# Mutations in a nanobody interface against an antitoxin domain

The target is an antitoxin Xre/MbcA/ParS-like toxin-binding domain-containing protein from Paracoccaceae, and the binder is a nanobody.

Target sequence: MDQLIAEIEVYTAARGISPQNLLRKVINAPWGQWQKWKDGTSSPTMIIADKLRDFMVANPAVETPEDAT

Starting nanobody sequence: QVQLVESGGGLVQAGDSLRLSCAASGRTSSSLAVAWFRQAPGKEREFVAAIIWLFGATYYADSVRGRFTISKDNAKNTVNLRMNSLKSEDTAIYYCAAVELPKSYDFSDESLYDYWGQGTQVTVSS

The two are predicted to dock like this:
């Protein structure tokens, strides 16, 4: 789970979006879901984790990680 | 834990190309990021390039951008550095490094990386 958190943070920083916005886009997550994963008070199912990783693989960040404005 | 072994170093002439490989064994696909660093004689070790394993995002030092390409091969569990248009200033020991859970997202920071290979010598003669 901790590696998924880091993957999401790196991905969303490269895309210029928040992790909560990614969760909302991909799994329609309720408000506060990201913070609960960060705090360790909840965790994604294997299916949800796979869905998020699949999305990040299929929708790579912009072509260079340094392309943020 | 991850074991890293570099290969592909050697002696080449300026303008040549060379391909380094970093084999990761032990735990397959456990690294979040893999990077190359290099150290020339009498100089501090410097960042060359990094790649994010899951989605392939890449980072390059300005000195190598456009000449070097970092890539991964999921099937072989390797990371490669293709070095084109080599110059004498590229002469160095090249190190592969990896991290599973980075404490920051500045992948050019060598202190980020927990696992290091032994290094492979690249010598570019003029």
């Amino acid at each position: 789970m901790d590696q998924l958190i880091a993957e999401i943070e790196v991905y969303t920083a490269a895309r210029g979006i928040s992790p909560q916005n990614l969760l909302r886009k991909v799994i329609n997550a309720p408000w506060g879901q990201w913070q609960k994963w960060k705090d360790g008070t909840s965790s994604p199912t294997m299916i949800i984790a796979d869905k998020l990783r699949d999305f990040m693989v299929a929708n790579p960040a912009v072509e260079t990680p340094e392309d943020a404005t | 834990q991850v074991q890293l072994v570099e290969s592909g170093g050697g002696l080449v002439q300026a303008g040549d190309s060379l391909r380094l490989s970093c084999a990761a064994s032990g735990r397959t696909s456990s690294s979040l990021a893999v990077a190359w660093f290099r150290q020339a004689p009498g100089k501090e070790r410097e960042f060359v390039a990094a790649i994010i394993w899951l989605f392939g995002a890449t980072y390059y030092a300005d000195s190598v951008r456009g000449r070097f390409t970092i890539s991964k091969d999921n099937a072989k569990n390797t990371v490669n550095l293709r070095m084109n248009s080599l110059k004498s200033e590229d002469t160095a020991i090249y190190y592969c490094a990896a991290v599973e859970l980075p404490k920051s997202y500045d992948f050019s920071d060598e202190s980020l990386y927990d696992y290091w290979g032994q290094g492979t010598q690249v010598t570019v003669s003029s």

Every structure, contact and binding outcome below is computed, read from modelled complexes and how favorable their interfaces look, and none has been measured. Residues are numbered sequentially along each chain as shown.

## The CDR2 loop: positions 59 and 54

The first round makes the mutation Y59S in CDR2. It is predicted to improve binding, and it becomes the best design so far. In the starting design, the binder's Y59 only grazes target V10. S59 instead forms a hydrogen bond with target T64 and rests against it. The modelled pose shifts as well: binder I52 now reaches T64, and F55 gains contact with P60 and A61 of the target. A likely reason is that the small serine lets CDR2 sit closer to the target's loop than the bulky tyrosine did.

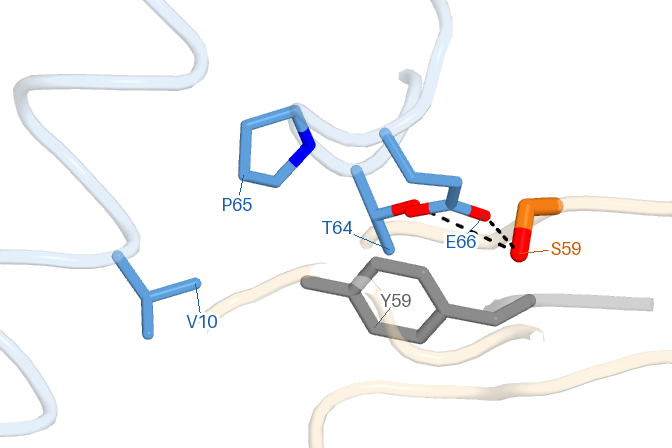
Close-up of Y59S, with the old side chain in gray, the new one in orange and target residues V10, T64, P65 and E66 in blue. Here and below, any dashes link polar atoms that lie close in one sampled model; the text goes by what most predictions agree on, which may be fewer bonds.

The next round makes L54G, also in CDR2. It is a far poorer predicted binder, so the best design so far stays as it was. L54 lies against E7, R53, M56 and V57 on the target's helices, a largely hydrophobic site edged by two charged residues. With glycine there, the model no longer settles on a trustworthy placement of the nanobody. Glycine has no side chain to fill that site, which probably accounts for much of the loss.

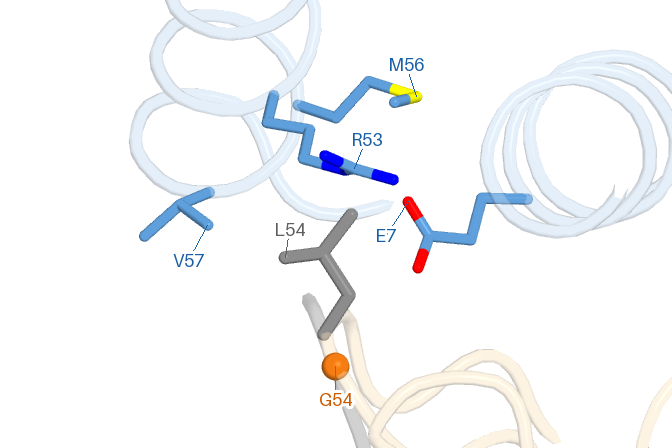
Close-up of L54G beside target residues E7, R53, M56 and V57.

Two mutations come together in the following round: S30H in CDR1 and L54Y in CDR2. The pair is predicted to impair binding severely, and it is not kept. Before the change, S30 makes a hydrogen bond to target Q3 through its backbone, while L54 covers E7, R53, M56 and V57. Afterwards neither contact can be read with confidence. Tyrosine is larger and more polar than leucine, so it may suit the L54 site badly, but this round cannot separate its effect from that of the histidine.

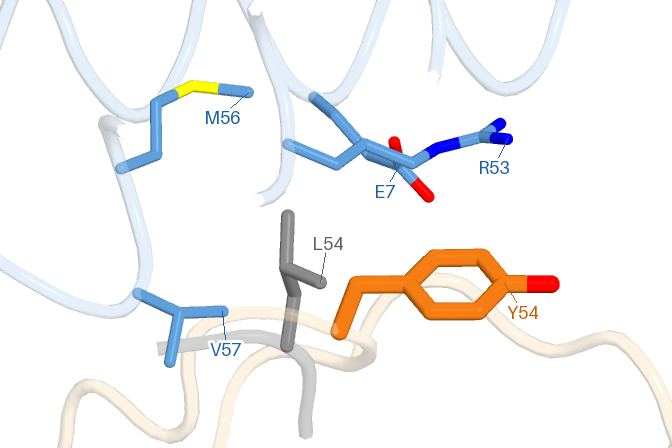
Close-up of L54Y beside target residues E7, R53, M56 and V57.

## CDR1, the CDR2 edge and the CDR3 tyrosine

This round combines L32M in CDR1 with S59N in CDR2. Predicted binding is far weaker, and the best design so far is unchanged. L32 had been lying against target Q3, A6 and E7, and S59 had been bonded to T64. Both replacements are fairly conservative: methionine is still hydrophobic, and asparagine is still polar, though larger than serine. The old contacts do not explain so large a drop, nor do they show which mutation matters more.

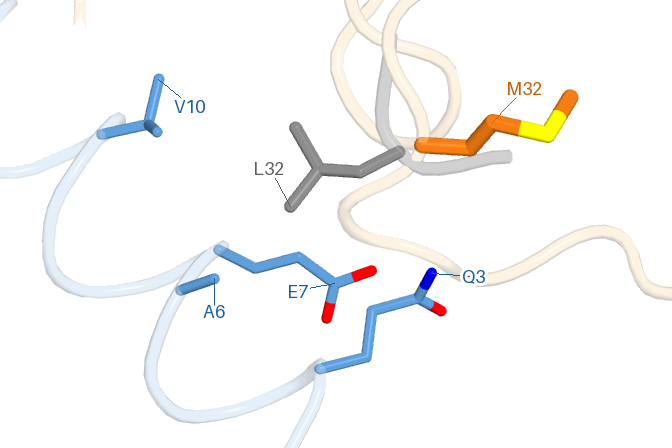
Close-up of L32M, laid onto the earlier design's pose, beside target residues Q3, A6, E7 and V10.

Next come A57K in CDR2 and Y105F in CDR3. Together they make a far poorer predicted binder, and neither is carried forward. A57 sits against A61, E63 and T64 in the target's loop, where lysine brings both length and a positive charge. Y105 touches E9 and V10 and also hydrogen-bonds to E9. Phenylalanine lacks the hydroxyl group needed for such a bond, which may contribute to the loss, but the lysine could be equally responsible.

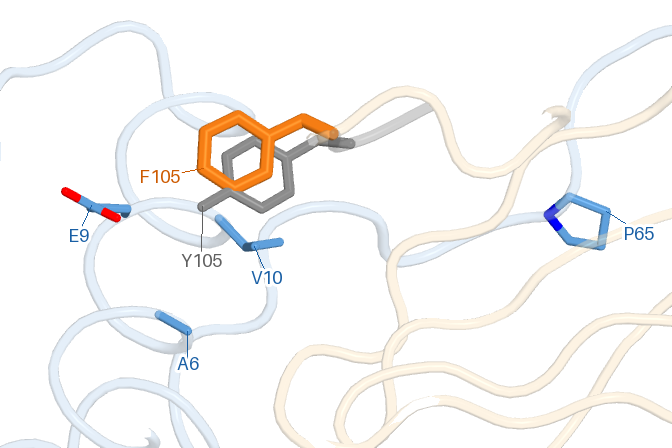
Close-up of Y105F beside target residues A6, E9, V10 and P65.

Position 105 is then changed alone, with Y105R. This too is predicted to impair binding by a large margin, and Y105 stays. Arginine's positive charge might seem a good match for the negative target residue E9, yet the model finds no dependable pose. One plausible reason is that Y105 also lies against the hydrophobic V10, where a long, charged side chain is less at home than an aromatic ring.

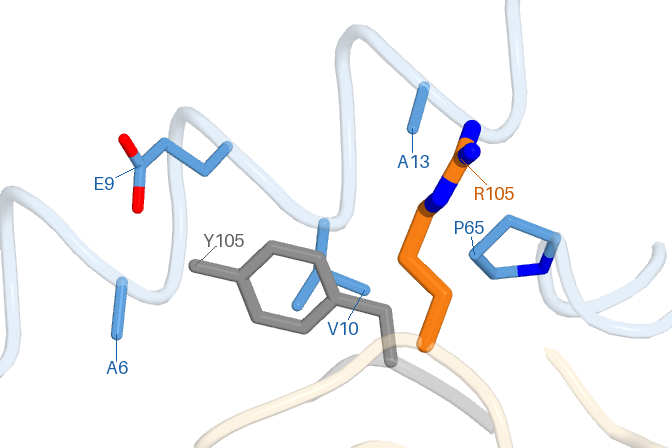
Close-up of Y105R, laid onto the earlier design's pose, beside target residues A6, E9, V10, A13 and P65.

The next pair is S31D in CDR1 and S59Y in CDR2, the latter restoring the starting residue. The result is a much poorer predicted binder, and the best design so far keeps both serines. S31 has only slight contact with target Q3, whereas S59 holds its hydrogen bond to T64. Giving up the small serine at 59 is a plausible part of the problem, since its arrival accompanied a predicted gain. The aspartate's share remains unknown.

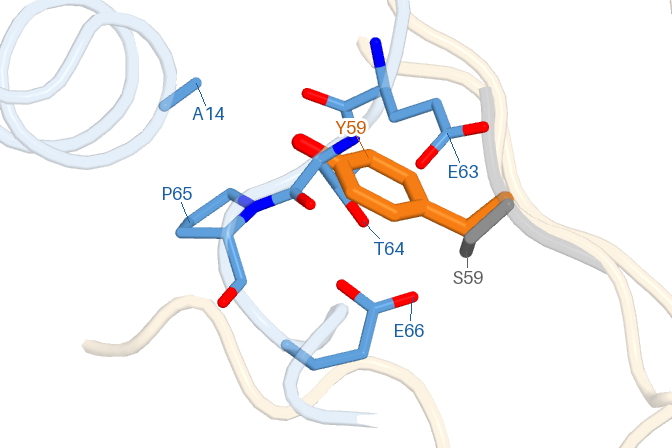
Close-up of S59Y, laid onto the earlier design's pose, beside target residues A14, E63, T64, P65 and E66.

## The L54 site and the leucines facing the first helix

L54Y now returns as a single mutation. It is predicted to impair binding greatly, so L54 remains. Here the effect is isolated: tyrosine at this position is enough to cost the model its confident placement, without any help from S30H. Leucine's contacts with E7, R53, M56 and V57 seem to call for a compact hydrophobic side chain. Glycine offers too little there, and tyrosine is probably too large or too polar.

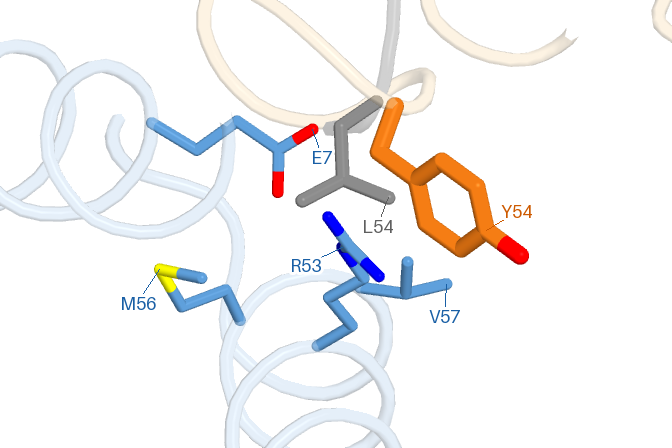
Close-up of L54Y in the single-mutation design, beside target residues E7, R53, M56 and V57.

The following round joins L32I in CDR1 to L101N in CDR3. Predicted binding falls sharply, and both leucines are retained. L32 lies against Q3, A6 and E7 of the target, and L101 rests on Q3. Isoleucine keeps the hydrophobic character but changes the shape, while asparagine replaces a hydrophobic side chain with a polar one. The second is the larger chemical change, but the pairing leaves the blame undecided.

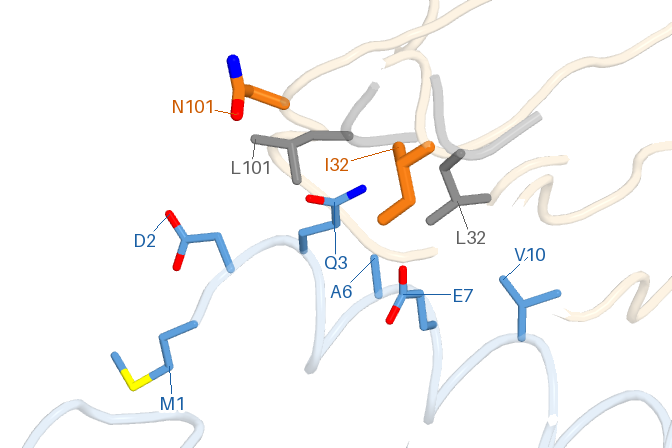
Close-up of L32I and L101N beside target residues M1, D2, Q3, A6, E7 and V10.

## Around E9, V10 and the target's loop

Now S31P in CDR1 is paired with Y105H in CDR3. The pair is predicted to improve binding, and the design carrying both mutations becomes the best so far. P31, like S31, has only a slight contact with target Q3. H105 gives up the hydrogen bond to E9 but stays against E9 and V10 and gains contact with P65; elsewhere, L32 loses its contact with Q3. Histidine is smaller than tyrosine but still aromatic, which may suit this mixed surface. The contacts are a trade rather than a clear gain, however, and the benefit cannot be assigned to either mutation.

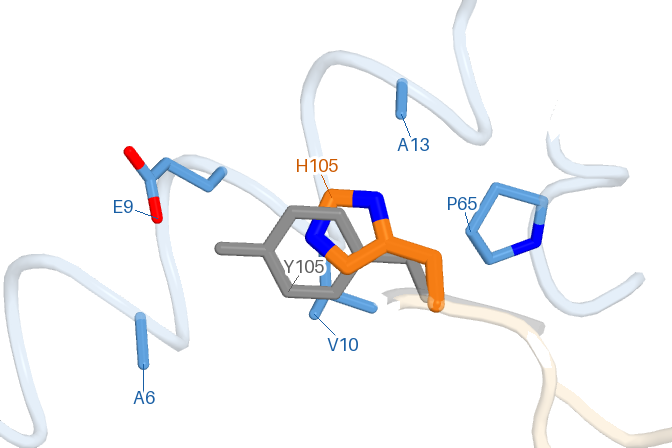
Close-up of Y105H beside target residues A6, E9, V10, A13 and P65.

L54F and A57G, both in CDR2, are tried together on this new design. They make a far poorer predicted binder, and the best design so far is kept. L54 had filled the site formed by E7, R53, M56 and V57, while A57 had touched A61, E63 and T64. Phenylalanine is hydrophobic but bulkier than leucine, and glycine removes alanine's small side chain. Either change could disturb the loop, and this round does not tell them apart.

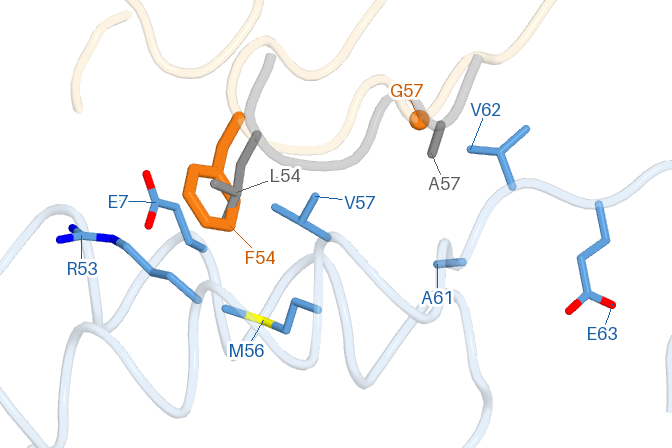
Close-up of L54F and A57G beside target residues E7, R53, M56, V57, A61, V62 and E63.

The next round brings F55R in CDR2 and H105W in CDR3. Binding is predicted to be much weaker, so F55 and H105 stay. F55 had spread over V10, Y11, M56, P60 and A61, a mostly hydrophobic patch that probably suits a charged arginine poorly. H105 had met E9, V10 and P65, where tryptophan is aromatic but considerably larger. The arginine is the more drastic change, though its effect is not isolated.

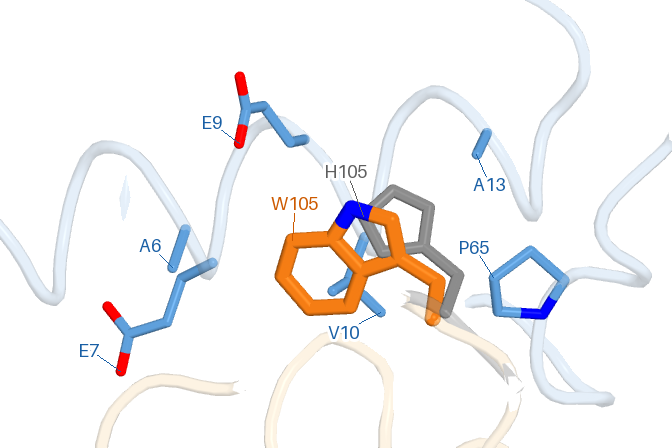
Close-up of H105W, laid onto the earlier design's pose, beside target residues A6, E7, E9, V10, A13 and P65.

F55Y in CDR2 and F107L in CDR3 follow as a pair. They are predicted to impair binding badly, and neither is adopted. Tyrosine adds a hydroxyl group to the ring that lay on V10, Y11, M56, P60 and A61. Leucine replaces the ring that lay on V10 and T64. Both changes are modest, and the lost contacts alone do not reveal why the predicted penalty is so large or which residue drives it.

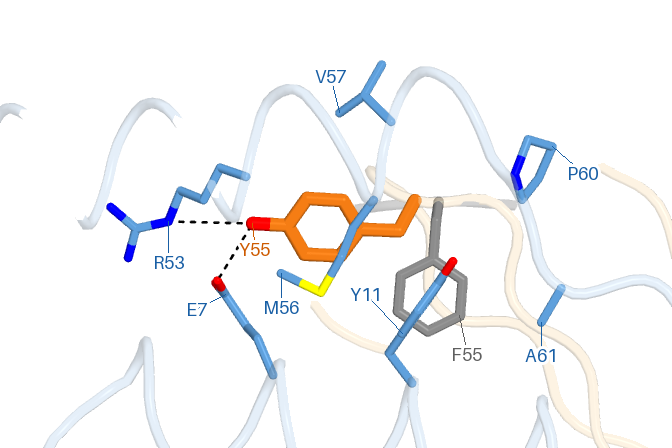
Close-up of F55Y beside target residues E7, Y11, R53, M56, V57, P60 and A61.

## The tip of CDR3 and the center of CDR2

L101N is next made by itself in CDR3. It is a poorer predicted binder, and L101 is retained. The modelled pose survives: N101 still touches D2 and Q3, and its side chain even gains a hydrogen bond to the backbone of Q3. Meanwhile, H105 loses its contact with P65. The new polar bond apparently does not make up for losing leucine's hydrophobic side chain and that contact.

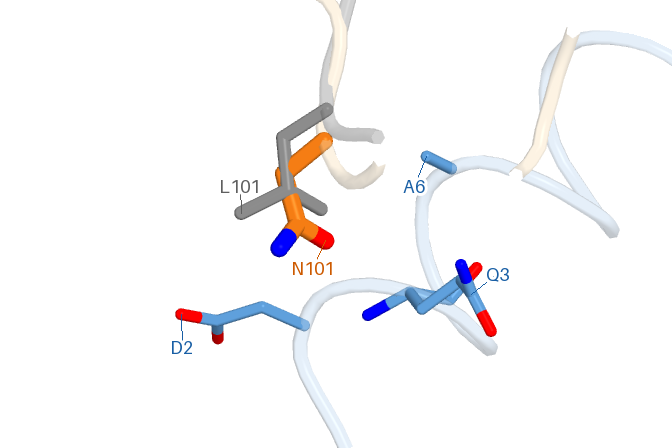
Close-up of L101N beside target residues D2, Q3 and A6.

In CDR2, L54N and F55L are introduced together. Predicted binding drops by a wide margin, and the original pair stays. Asparagine puts a polar group where leucine had covered E7, R53, M56 and V57. Leucine, for its part, replaces the aromatic ring over V10, Y11, M56, P60 and A61. Both weaken a broad hydrophobic contact, a reasonable explanation for the pair, though not for either mutation alone.

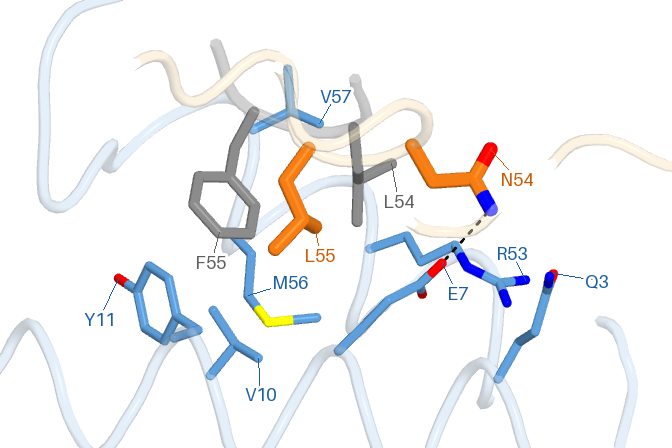
Close-up of F55L and L54N beside target residues Q3, E7, V10, Y11, R53, M56 and V57.

E100S changes a residue near the tip of CDR3. Predicted binding is essentially unchanged, and E100 is kept. The backbone of E100 forms a hydrogen bond with target Q3; in the variant that bond is gone, and S100 makes only faint contact with the same residue. Since losing both the bond and the negative charge costs so little, this spot probably contributes little to the predicted interface.

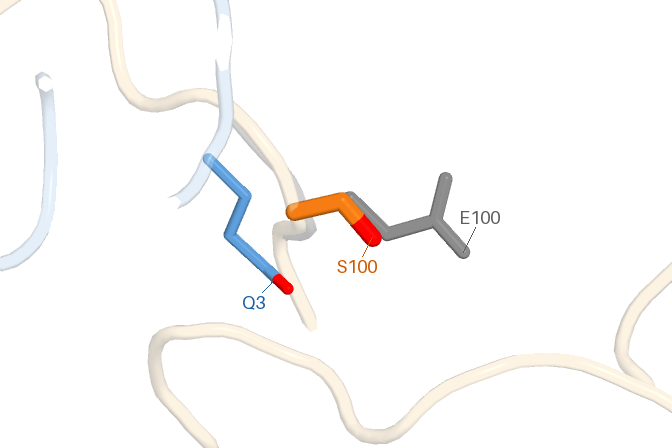
Close-up of E100S beside target residue Q3.

S59Y is then tested alone, returning CDR2 to its starting tyrosine at that position. It is a far poorer predicted binder, and S59 stays. The hydrogen bond to T64 disappears, and Y59 merely skims V10. I52 also loses T64, and F55 loses P60 and A61. These are the same contacts that arrived with Y59S, which supports the inference that a small residue here lets the loop approach the target.

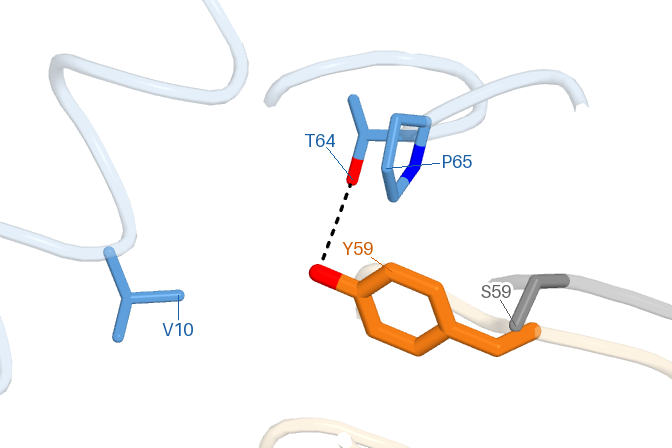
Close-up of S59Y in the single-mutation design, beside target residues V10, T64 and P65.

F55V is the next single mutation in CDR2. It is predicted to impair binding strongly, and F55 remains. Valine is hydrophobic, but it is much smaller than phenylalanine and has no ring. It probably cannot cover V10, Y11, M56, P60 and A61 together, and the model loses its reliable placement.

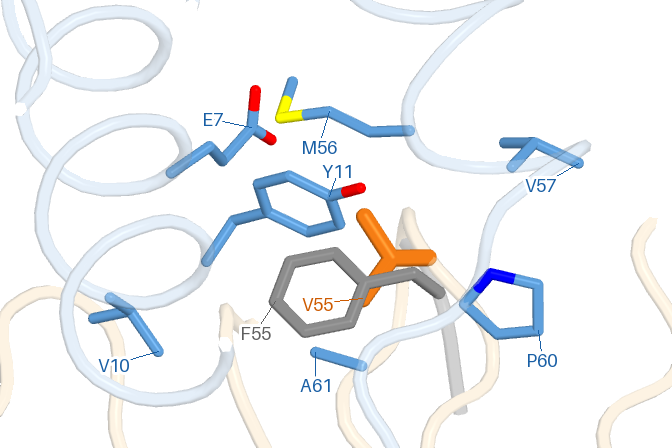
Close-up of F55V beside target residues E7, V10, Y11, M56, V57, P60 and A61.

P31W, in CDR1, places the largest natural side chain at a position that had only slight contact with target Q3. It is a far poorer predicted binder, and P31 is kept. So little contact existed beforehand that its loss cannot explain the result; the sheer bulk of tryptophan disturbing its surroundings is a possible cause.

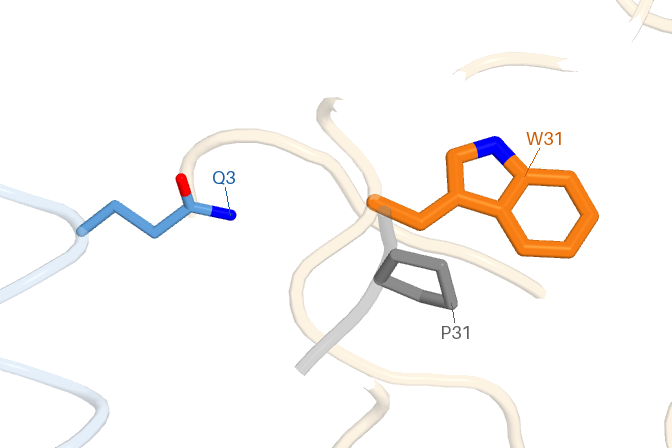
Close-up of P31W beside target residue Q3.

## The complete interface

The best design overall carries S31P, Y59S and Y105H. It is predicted to bind far better than the starting nanobody, although confidence in its modelled interface is only moderate.

Final nanobody sequence: QVQLVESGGGLVQAGDSLRLSCAASGRTSSPLAVAWFRQAPGKEREFVAAIIWLFGATSYADSVRGRFTISKDNAKNTVNLRMNSLKSEDTAIYYCAAVELPKSHDFSDESLYDYWGQGTQVTVSS

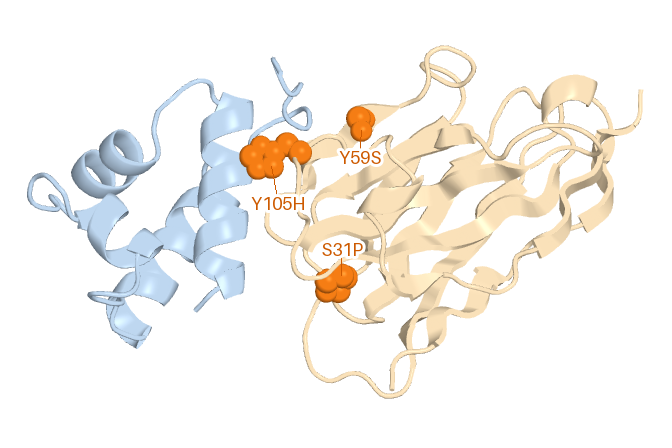
The whole final complex, with the target in pale blue, the binder in pale orange and the side chains that differ from the start as orange spheres.

## What this target wants from a binder

The predictions favor a nanobody whose CDR2 lies across the target's helices and reaches its P60–T64 loop. At position 54 they favor leucine: glycine and tyrosine each fail alone, and phenylalanine and asparagine fail in pairs. At position 55 they favor phenylalanine, broad enough to cover V10, Y11, M56, P60 and A61. Valine fails there alone, while arginine, tyrosine and leucine fail only alongside other changes.

Position 59 calls for a small polar residue. Serine bonds to T64, and tyrosine is worse both as the starting residue and when restored. Nearby, the backbone of T58 hydrogen-bonds to the backbones of V62 and T64, and alanine at 57 fits closely against the loop. Lysine and glycine at 57 were tried only in losing pairs, so the case for alanine is suggestive.

In CDR3, leucine at 101 is preferred to asparagine, even though asparagine gains a hydrogen bond. At 105, histidine is the favored choice, but it arrived with proline at 31, so its own contribution is uncertain; arginine in place of the earlier tyrosine is clearly disfavored. F107 is best left alone, on the weaker evidence of one losing pair. Position 100 appears tolerant.

In CDR1, L32 deserves caution, since methionine and isoleucine appear only in failed pairs. Tryptophan at 31 is best avoided. Overall, the predictions favor keeping the hydrophobic side chains over the helices, using a small residue beside T64, and avoiding bulk or charge where the fit is already close.